Editing an antibody Fv against an ABM domain protein

The target was an ABM domain-containing protein from Comamonadaceae, possibly one domain of a longer chain. The site was a helical surface mixing alanines and other nonpolar residues with charged ones.

Target sequence: MRAVMVRYRVKPEMAAENERLVRAVYAELQAVKPAGLSYQTHKLADGVSFVHVAMYGDGVLESPLPGLTAFKAFTADIKARCDELPVTQELQPIGFFSSLS

Starting Fv: VH: DVQLQESGPSLVKPSQTLSLTCSVTGDSISHNQWSWIRKFPGNRLEYMGFVSRSGNTEYNPSLKSRISITRDTSKNQYYLDLNSVTTEDTATYYCANFFLEYWGQGTLVTVSA VL: DIVLTQSPATLSVTPGNSVSLSCRASQSIKLVLHWYQQKSHESPRLLIKYAKTLESGIPSRFSGSGSGTDFTLSINSVETEDFGMYFCQQTYESPDTFGGGTKLEIK

In silico complex, binder last:
């Protein structure tokens, strides 16, 4: 199992648009339900910084995210939306727990 | 509310370039991504492509060598150019946002000698 | 390309009756299918996203069902303003494609 974190900050006038694009990704994820993916996105308290965490199960060699039409829309001009460009960081998973229903 | 309106010639000769304008009101085109779609006689719809907020484009492969989608943020307009048209390009052309949630009224373009 | 086949091509109905319109995909598209209505001399109108999610402002008599390759748009108690063309669209795999449409007309 492997994990990746991406963090970026958008221009204030682009925050609503970035969030709309991310919500469209989650709508498509609910429709596709790709196997072996855990994915979450959080907006930080400053209202303009975003953190994405993806976890991939063993045997998932390539992320299913680029195959989503809504992800294409989200990534098409992400650098142009940002004041601080996306930084990708590989993570070592240590634990995972959820009892949200 | 956001509104879209197509404009351009209704008649284009074969081998010429079909050029259309989409005028957007109610929001800045720099806030969204924008698409072109066409409907042929007989009700077949075809997604043509889009332009992103930063000007990046992606086109239907069937049109890739002939299509160009551009924009002018100062006029709040985006454009379709389709090169080397034939009678098979006769269609009603629509502009819309990326997710096709709201559309223009459409404009019929006939390609005829 | 993914082909969407809509049937029937034309459906005649008396207002007040219920109808179902079919869309079949040439391969599985999971739930990534959308429905549009186009009335005469109007632009298309999005009704349903992701097979089942009704768009804001669309009457509750419209509903969608299905997954994989077989999808249905249902209209419970058809009203006179419902007559027109209905199209399905997939955005699961590029290029995006549309069905050929079903014409809903008054009997």
């Amino acid at each position: 199992m492997r994990a990746v974190m991406v963090r970026y900050r958008v221009k204030p006038e682009m925050a609503a648009e970035n969030e709309r694009l991310v919500r469209a990704v989650y709508a498509e994820l609910q429709a596709v339900k790709p196997a072996g993916l855990s994915y979450q996105t959080h907006k930080l308290a400053d209202g303009v910084s975003f953190v994405h965490v993806a976890m991939y199960g063993d045997g998932v060699l390539e992320s299913p995210l680029p195959g989503l039409t809504a992800f294409k829309a989200f990534t098409a001009d992400i650098k142009a939306r940002c004041d601080e460009l996306p930084v990708t960081q590989e993570l070592q998973p240590i634990g995972f727990f959820s009892s949200l229903s | 509310d956001v509104q879209l309106q197509e404009s351009g010639p209704s008649l284009v000769k074969p081998s010429q370039t079909l050029s259309l304008t989409c005028s957007v009101t109610g929001d800045s085109i720099s806030h969204n991504q924008w698409s072109w779609i066409r409907k042929f006689p007989g009700n077949r719809l075809e997604y043509m492509g889009f332009v992103s907020r930063s000007g990046n484009t992606e086109y239907n492969p069937s049109l890739k060598s002939r299509i160009s989608i551009t924009r002018d943020t100062s006029k709040n307009q985006y454009y379709l150019d389709l090169n080397s048209v034939t009678t098979e390009d006769t269609a009603t052309y629509y502009c819309a946002n990326f997710f096709l949630e709201y559309w223009g009224q459409g404009t019929l373009v006939t390609v005829s000698a | 390309d993914i082909v969407l086949t809509q049937s029937p091509a034309t459906l005649s109905v008396t207002p007040g009756n219920s109808v179902s319109l079919s869309c079949r995909a040439s391969q599985s598209i999971k739930l990534v299918l959308h429905w549009y209505q186009q009335k005469s001399h109007e632009s298309p109108r999005l009704l349903i996203k992701y097979a089942k999610t009704l768009e804001s402002g669309i009457p509750s008599r419209f509903s969608g069902s299905g997954s994989g390759t077989d999808f249905t748009l249902s209209i419970n108690s058809v009203e006179t303003e419902d007559f027109g063309m209905y199209f399905c669209q997939q955005t699961y795999e590029s290029p995006d494609t549309f069905g050929g449409g079903t014409k809903l007309e008054i009997k």

H: and L: mark the binder's heavy and light chains, and unprefixed residues belong to the target. Numbering is sequential along each chain. All structures and binding outcomes were computed, not measured.

Step 1 put isoleucine in place of H:Phe99, tyrosine in place of L:Leu31 and glutamate in place of L:Tyr92. The phenylalanine had rested on Ala24 and Ala70, the leucine on Ala31, with a backbone hydrogen bond, and the tyrosine on Val32. According to the prediction, the binder became far worse at holding the target. No reliable pose emerged, and the three edits could not be judged separately.

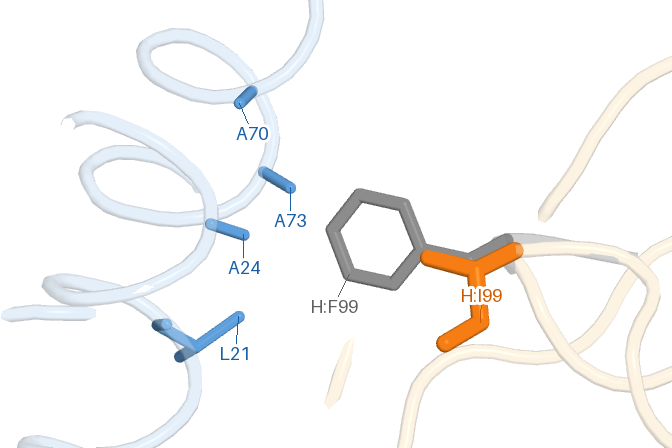
Isoleucine in place of H:Phe99, overlaid on the earlier pose near Leu21, Ala24, Ala70 and Ala73, with the old side chain gray, the new one orange and target residues blue. Only one of the repeated predictions is pictured each time, with dashes for its possible hydrogen bonds; the text follows the consensus of the predictions, so the two can differ.

Step 2 tried tryptophan alone in place of L:Tyr92, which covered Val32. This presumably made the binder far inferior to the best design so far. Its placement was uncertain, but the larger double ring may not have fitted.

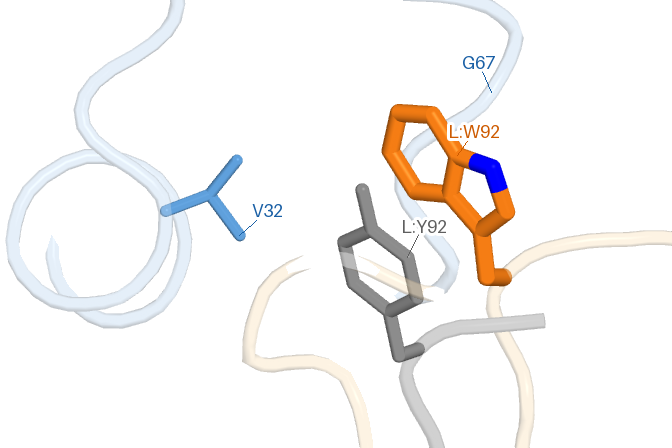
Tryptophan in place of L:Tyr92, with Val32 and Gly67.

Step 3 put tyrosine in place of H:Phe99, the ring against Ala24 and Ala70. With this edit, predicted binding was greatly reduced. Again there was no dependable pose. The added hydroxyl may have lacked room or a hydrogen-bond partner on that nonpolar patch.

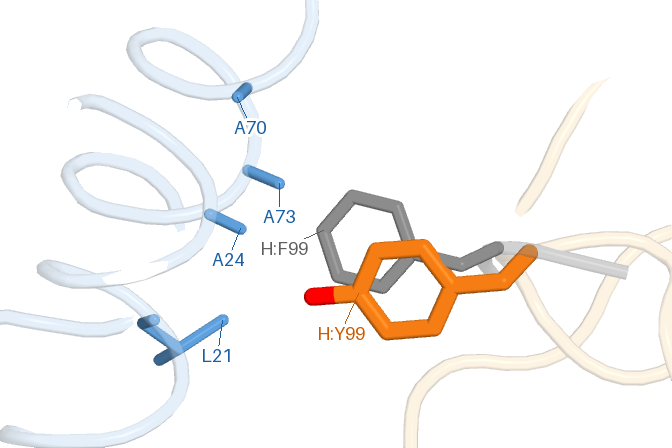
Tyrosine in place of H:Phe99, with Leu21, Ala24, Ala70 and Ala73.

Step 4 put leucine in place of L:Asp96, which only grazed Thr69. Following this edit, the target was expected to be bound better, and the leucine was kept. It made just as little contact with Thr69, but L:Ser94 gained a hydrogen bond to Lys72. Removing a charge from the interface edge may have helped the loop settle.

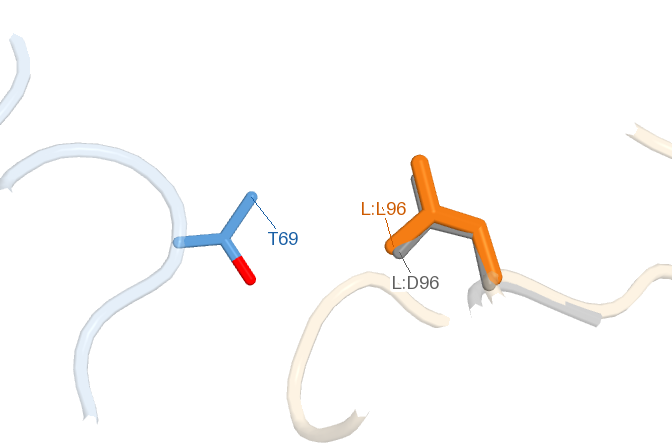
Leucine in place of L:Asp96, with Thr69.

Step 5 combined isoleucine in place of H:Phe99, glutamate in place of L:Tyr92 and aspartate back in place of L:Leu96. The old residues had met Ala24 and Ala70, Val32 and, faintly, Thr69, respectively. The prediction made this binder much worse at holding the target. It could not be placed with confidence, and losing two rings probably added to the cost of undoing step 4.

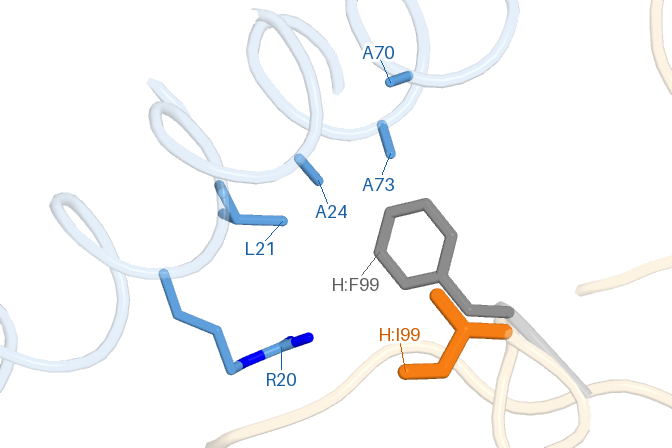
Isoleucine in place of H:Phe99, overlaid on the earlier pose near Arg20, Leu21, Ala24, Ala70 and Ala73.

Step 6 tested threonine in place of H:Phe99, still the partner of Ala24 and Ala70. For binding, the variant was presumably far inferior to the best design so far. No trustworthy pose came out. A short, polar side chain likely could not cover the patch as the ring had.

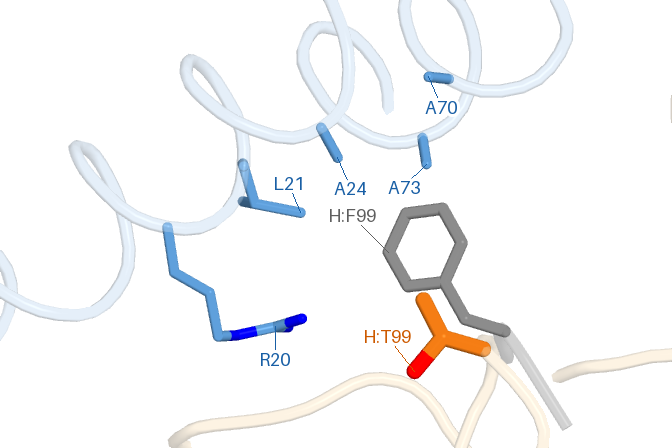
Threonine in place of H:Phe99, with Arg20, Leu21, Ala24, Ala70 and Ala73.

Step 7 put leucine in place of H:Gln33, which lay against Ala73 and hydrogen-bonded to its backbone. Predicted binding was enhanced, and the edit was carried forward. Leucine gave up the hydrogen bond but stayed on Ala73, while H:His31 gained contact with Met14, and H:Phe50 and H:Glu58 with Lys72. A nonpolar side chain apparently suited the alanine better than an amide did.

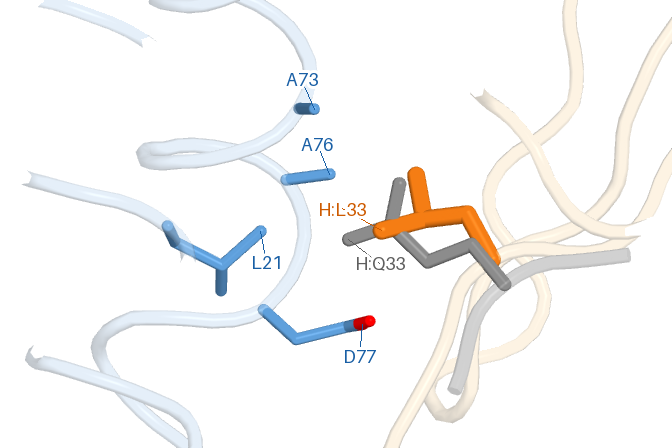
Leucine in place of H:Gln33, with Leu21, Ala73, Ala76 and Asp77.

Step 8 brought phenylalanine in place of H:His31, aspartate in place of H:Asn32 and histidine in place of H:Asn56. The old histidine had touched Met14, and the asparagines had hydrogen-bonded to Arg20 and the Ala76 backbone, respectively. The target was expected to be bound better than by the best design so far, and all three edits stayed.

H:Phe31 now leaned on Arg20 and H:His56 on Ala76. H:Asp32 formed a salt bridge with Arg81 and used its backbone to hydrogen-bond to Glu17, though its charge sat near both Glu17 and Asp77. H:Glu101 also paired with Arg20, and H:Phe99 reached Leu21. The new charge pairs plausibly helped, but no single edit could take the credit.

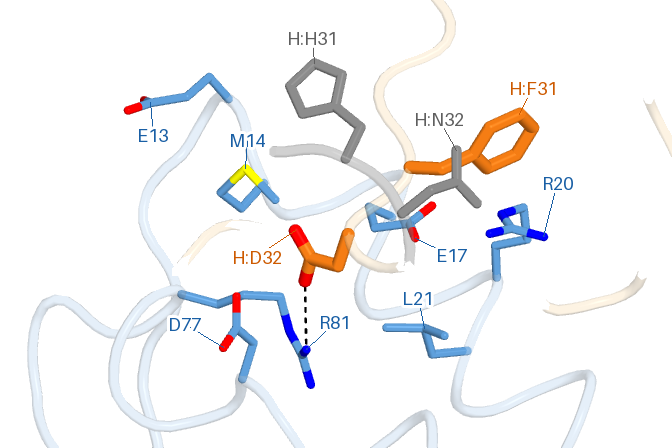
Aspartate in place of H:Asn32 and phenylalanine in place of H:His31, with Glu13, Met14, Glu17, Arg20, Leu21, Asp77 and Arg81.

Step 9 put asparagine in place of H:Ser52, which sat against Asp77 and hydrogen-bonded to it. According to the prediction, the binder held the target far less well. Asparagine still touched Asp77 but bonded to the Ala76 backbone instead, and the backbone of H:Arg53 lost its own bond to Asp77. The longer side chain probably disrupted the loop's close fit around that carboxylate.

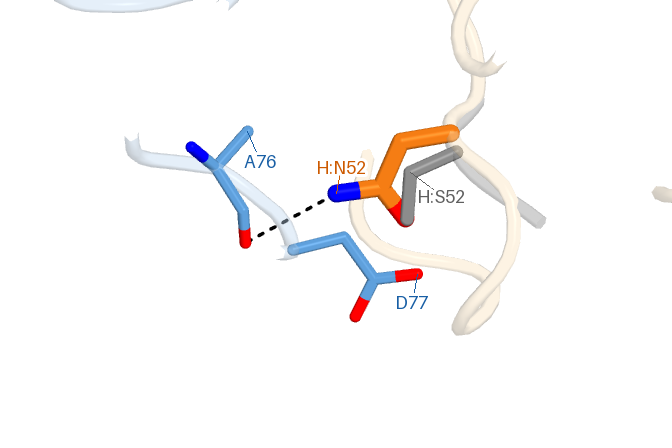
Asparagine in place of H:Ser52, with Ala76 and Asp77.

Step 10 combined aspartate in place of H:Phe31, lysine in place of H:Asn97 and alanine in place of L:Tyr92. The phenylalanine had pressed on Arg20, the asparagine had brushed it, and the tyrosine had covered Val32. The result was presumably far inferior to the best design so far. The aspartate and alanine hardly reached the target, and the lysine found no stable partner. Losing two aromatic contacts was a likely cause, though the edits were not separated.

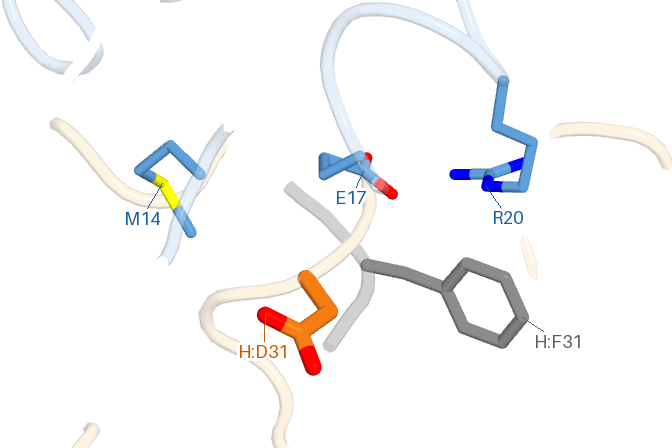
Aspartate in place of H:Phe31, with Met14, Glu17 and Arg20.

Step 11 tried phenylalanine in place of H:Leu33, which rested on Ala73. With it, predicted binding was reduced. The ring touched more of the target, adding Ala76 and Asp77, but H:Phe31 shifted off Arg20 and H:Asp32 lost its backbone bond to Glu17. The extra bulk seemed to displace its neighbors.

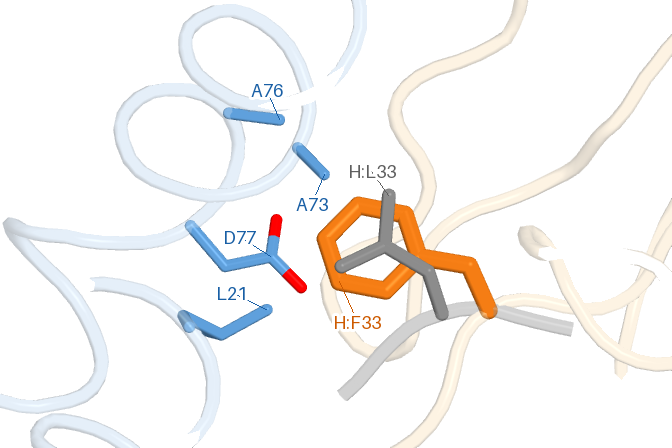
Phenylalanine in place of H:Leu33, with Leu21, Ala73, Ala76 and Asp77.

Step 12 put glycine in place of H:Ser54, which bonded to Asp77 through both backbone and side chain. The target was expected to be bound about as well as before, and the serine was retained. Glycine preserved the backbone bond, suggesting that the hydroxyl was dispensable.

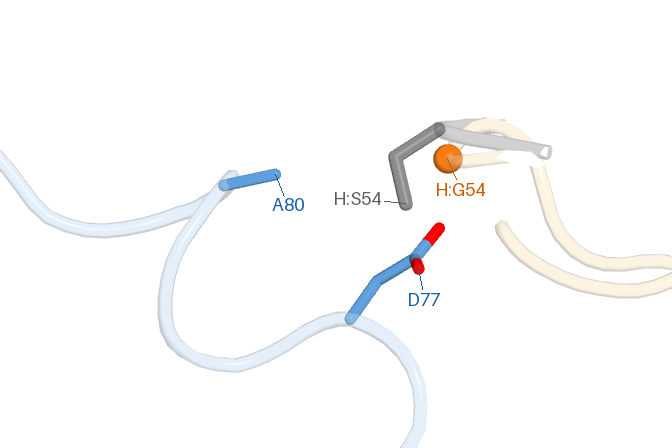
Glycine in place of H:Ser54, with Asp77 and Ala80.

Step 13 brought arginine in place of H:Asp32, aspartate in place of H:Glu58 and asparagine in place of L:Tyr50. The old residues had engaged Glu17 and Arg81, Lys72, and the patch of Ala27, Glu28 and Ala31, respectively. The prediction had this binder holding the target far worse. The arginine lost the Arg81 salt bridge and sat near the equally positive Arg20. The shorter aspartate kept the Lys72 salt bridge without the packing, and the asparagine reached only Ala31. Repulsion and lost contact may both have contributed.

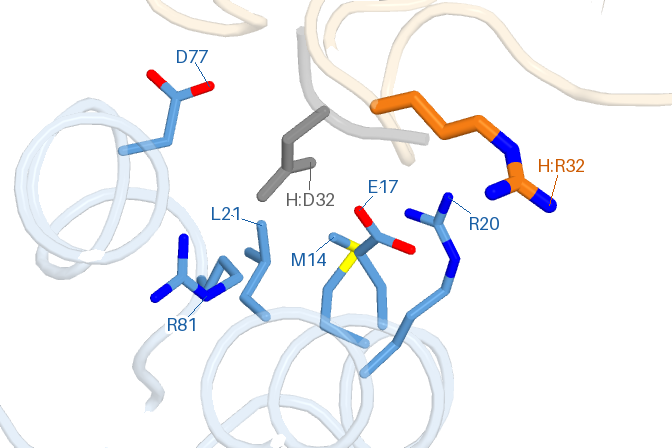
Arginine in place of H:Asp32, with Met14, Glu17, Arg20, Leu21, Asp77 and Arg81.

Step 14 tested methionine in place of H:Phe31, the ring on Arg20. This presumably left the binder on par with the best design so far, which kept its phenylalanine. Methionine settled on Met14 and Glu17, while H:Asp32 gained a salt bridge with Arg20. This spot seemed to accept more than one large nonpolar side chain.

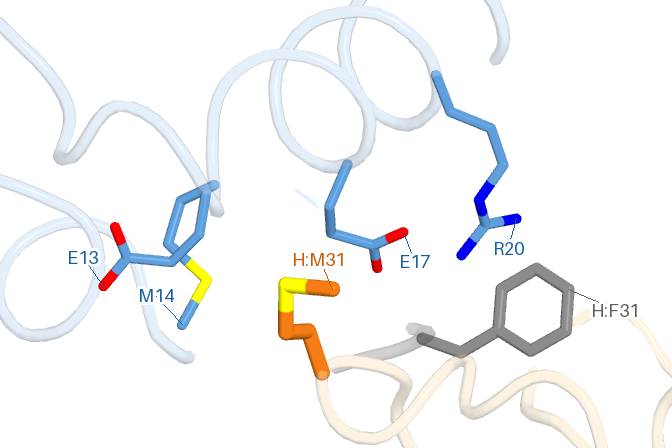
Methionine in place of H:Phe31, with Glu13, Met14, Glu17 and Arg20.

Step 15 put aspartate in place of L:Tyr92, the contact for Val32. With this edit, modelled binding was reduced. The aspartate left Val32 and sat near Glu28, and L:Leu31 lost its backbone bond to Ala31. Trading nonpolar contact for a repulsive charge was the probable cost.

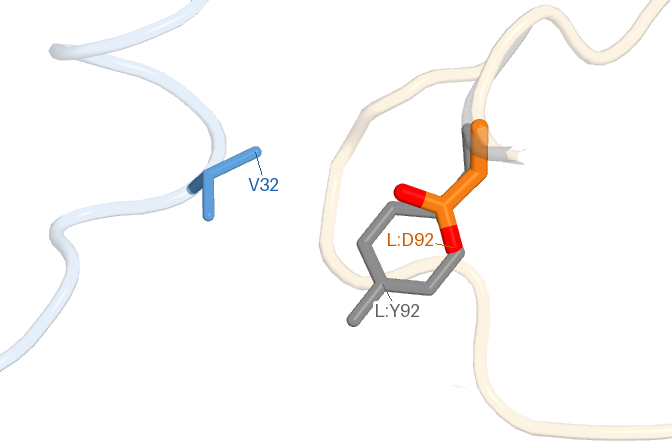
Aspartate in place of L:Tyr92, with Val32.

Step 16 put leucine in place of H:Phe99, which by then spanned Arg20, Leu21, Ala24 and Ala70. The target was expected to be bound far worse than by the best design so far. Leucine reached only Ala24, while L:Thr91 lost its packing on Thr69 and L:Ser94 its bond to Lys72. Given the tyrosine and threonine results, the site seemed to need both the shape and the nonpolar character of phenylalanine.

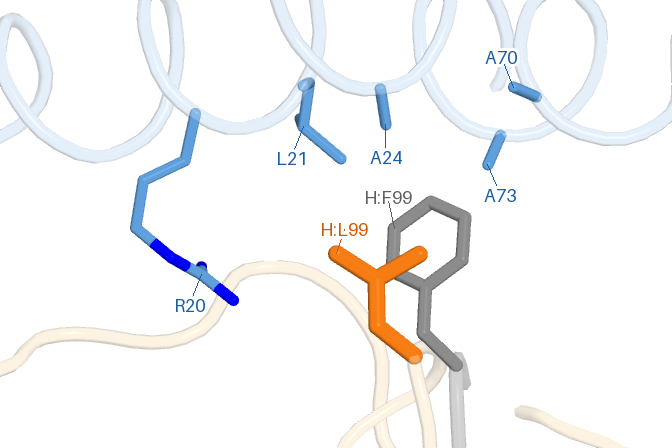
Leucine in place of H:Phe99, with Arg20, Leu21, Ala24, Ala70 and Ala73.

The best design overall was that of step 8, carrying H:Phe31, H:Asp32, H:Leu33, H:His56 and L:Leu96. It was predicted to bind far better than the starting Fv, with a confidently modelled interface.

Final Fv: VH: DVQLQESGPSLVKPSQTLSLTCSVTGDSISFDLWSWIRKFPGNRLEYMGFVSRSGHTEYNPSLKSRISITRDTSKNQYYLDLNSVTTEDTATYYCANFFLEYWGQGTLVTVSA VL: DIVLTQSPATLSVTPGNSVSLSCRASQSIKLVLHWYQQKSHESPRLLIKYAKTLESGIPSRFSGSGSGTDFTLSINSVETEDFGMYFCQQTYESPLTFGGGTKLEIK

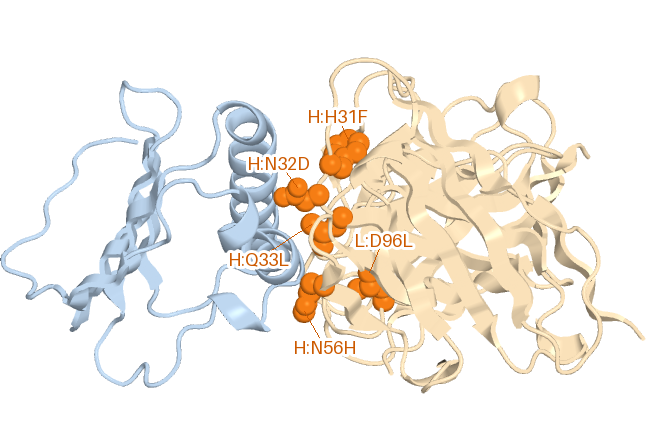
The final complex, with the target pale blue, the binder pale orange and side chains that differ from the start as orange spheres.

The predictions favored closely fitted side chains on the target's nonpolar patches: phenylalanine at H:99 over Leu21, Ala24 and Ala70, tyrosine at L:92 on Val32, and leucine at H:33 on Ala73. They also preferred leucine to aspartate at L:96, and accepted phenylalanine or methionine at H:31. H:Phe98 on Thr69 and Ala73, and L:Tyr50 on Ala27, Glu28 and Ala31, completed the aromatic contacts, though neither was tested alone.

Among the polar contacts, they favored a small serine at H:52 bonding to Asp77, supported by the backbone of H:53 and H:54. The best design also set acids at H:32, H:58 and H:101 against Arg81, Lys72 and Arg20, respectively. The predictions argued against replacing H:Phe99, even with a close relative, adding bulk at H:33, H:52 or L:92, or putting an acid at L:92 near Glu28. Arginine at H:32 also looked unfavorable, but was seen only alongside other edits.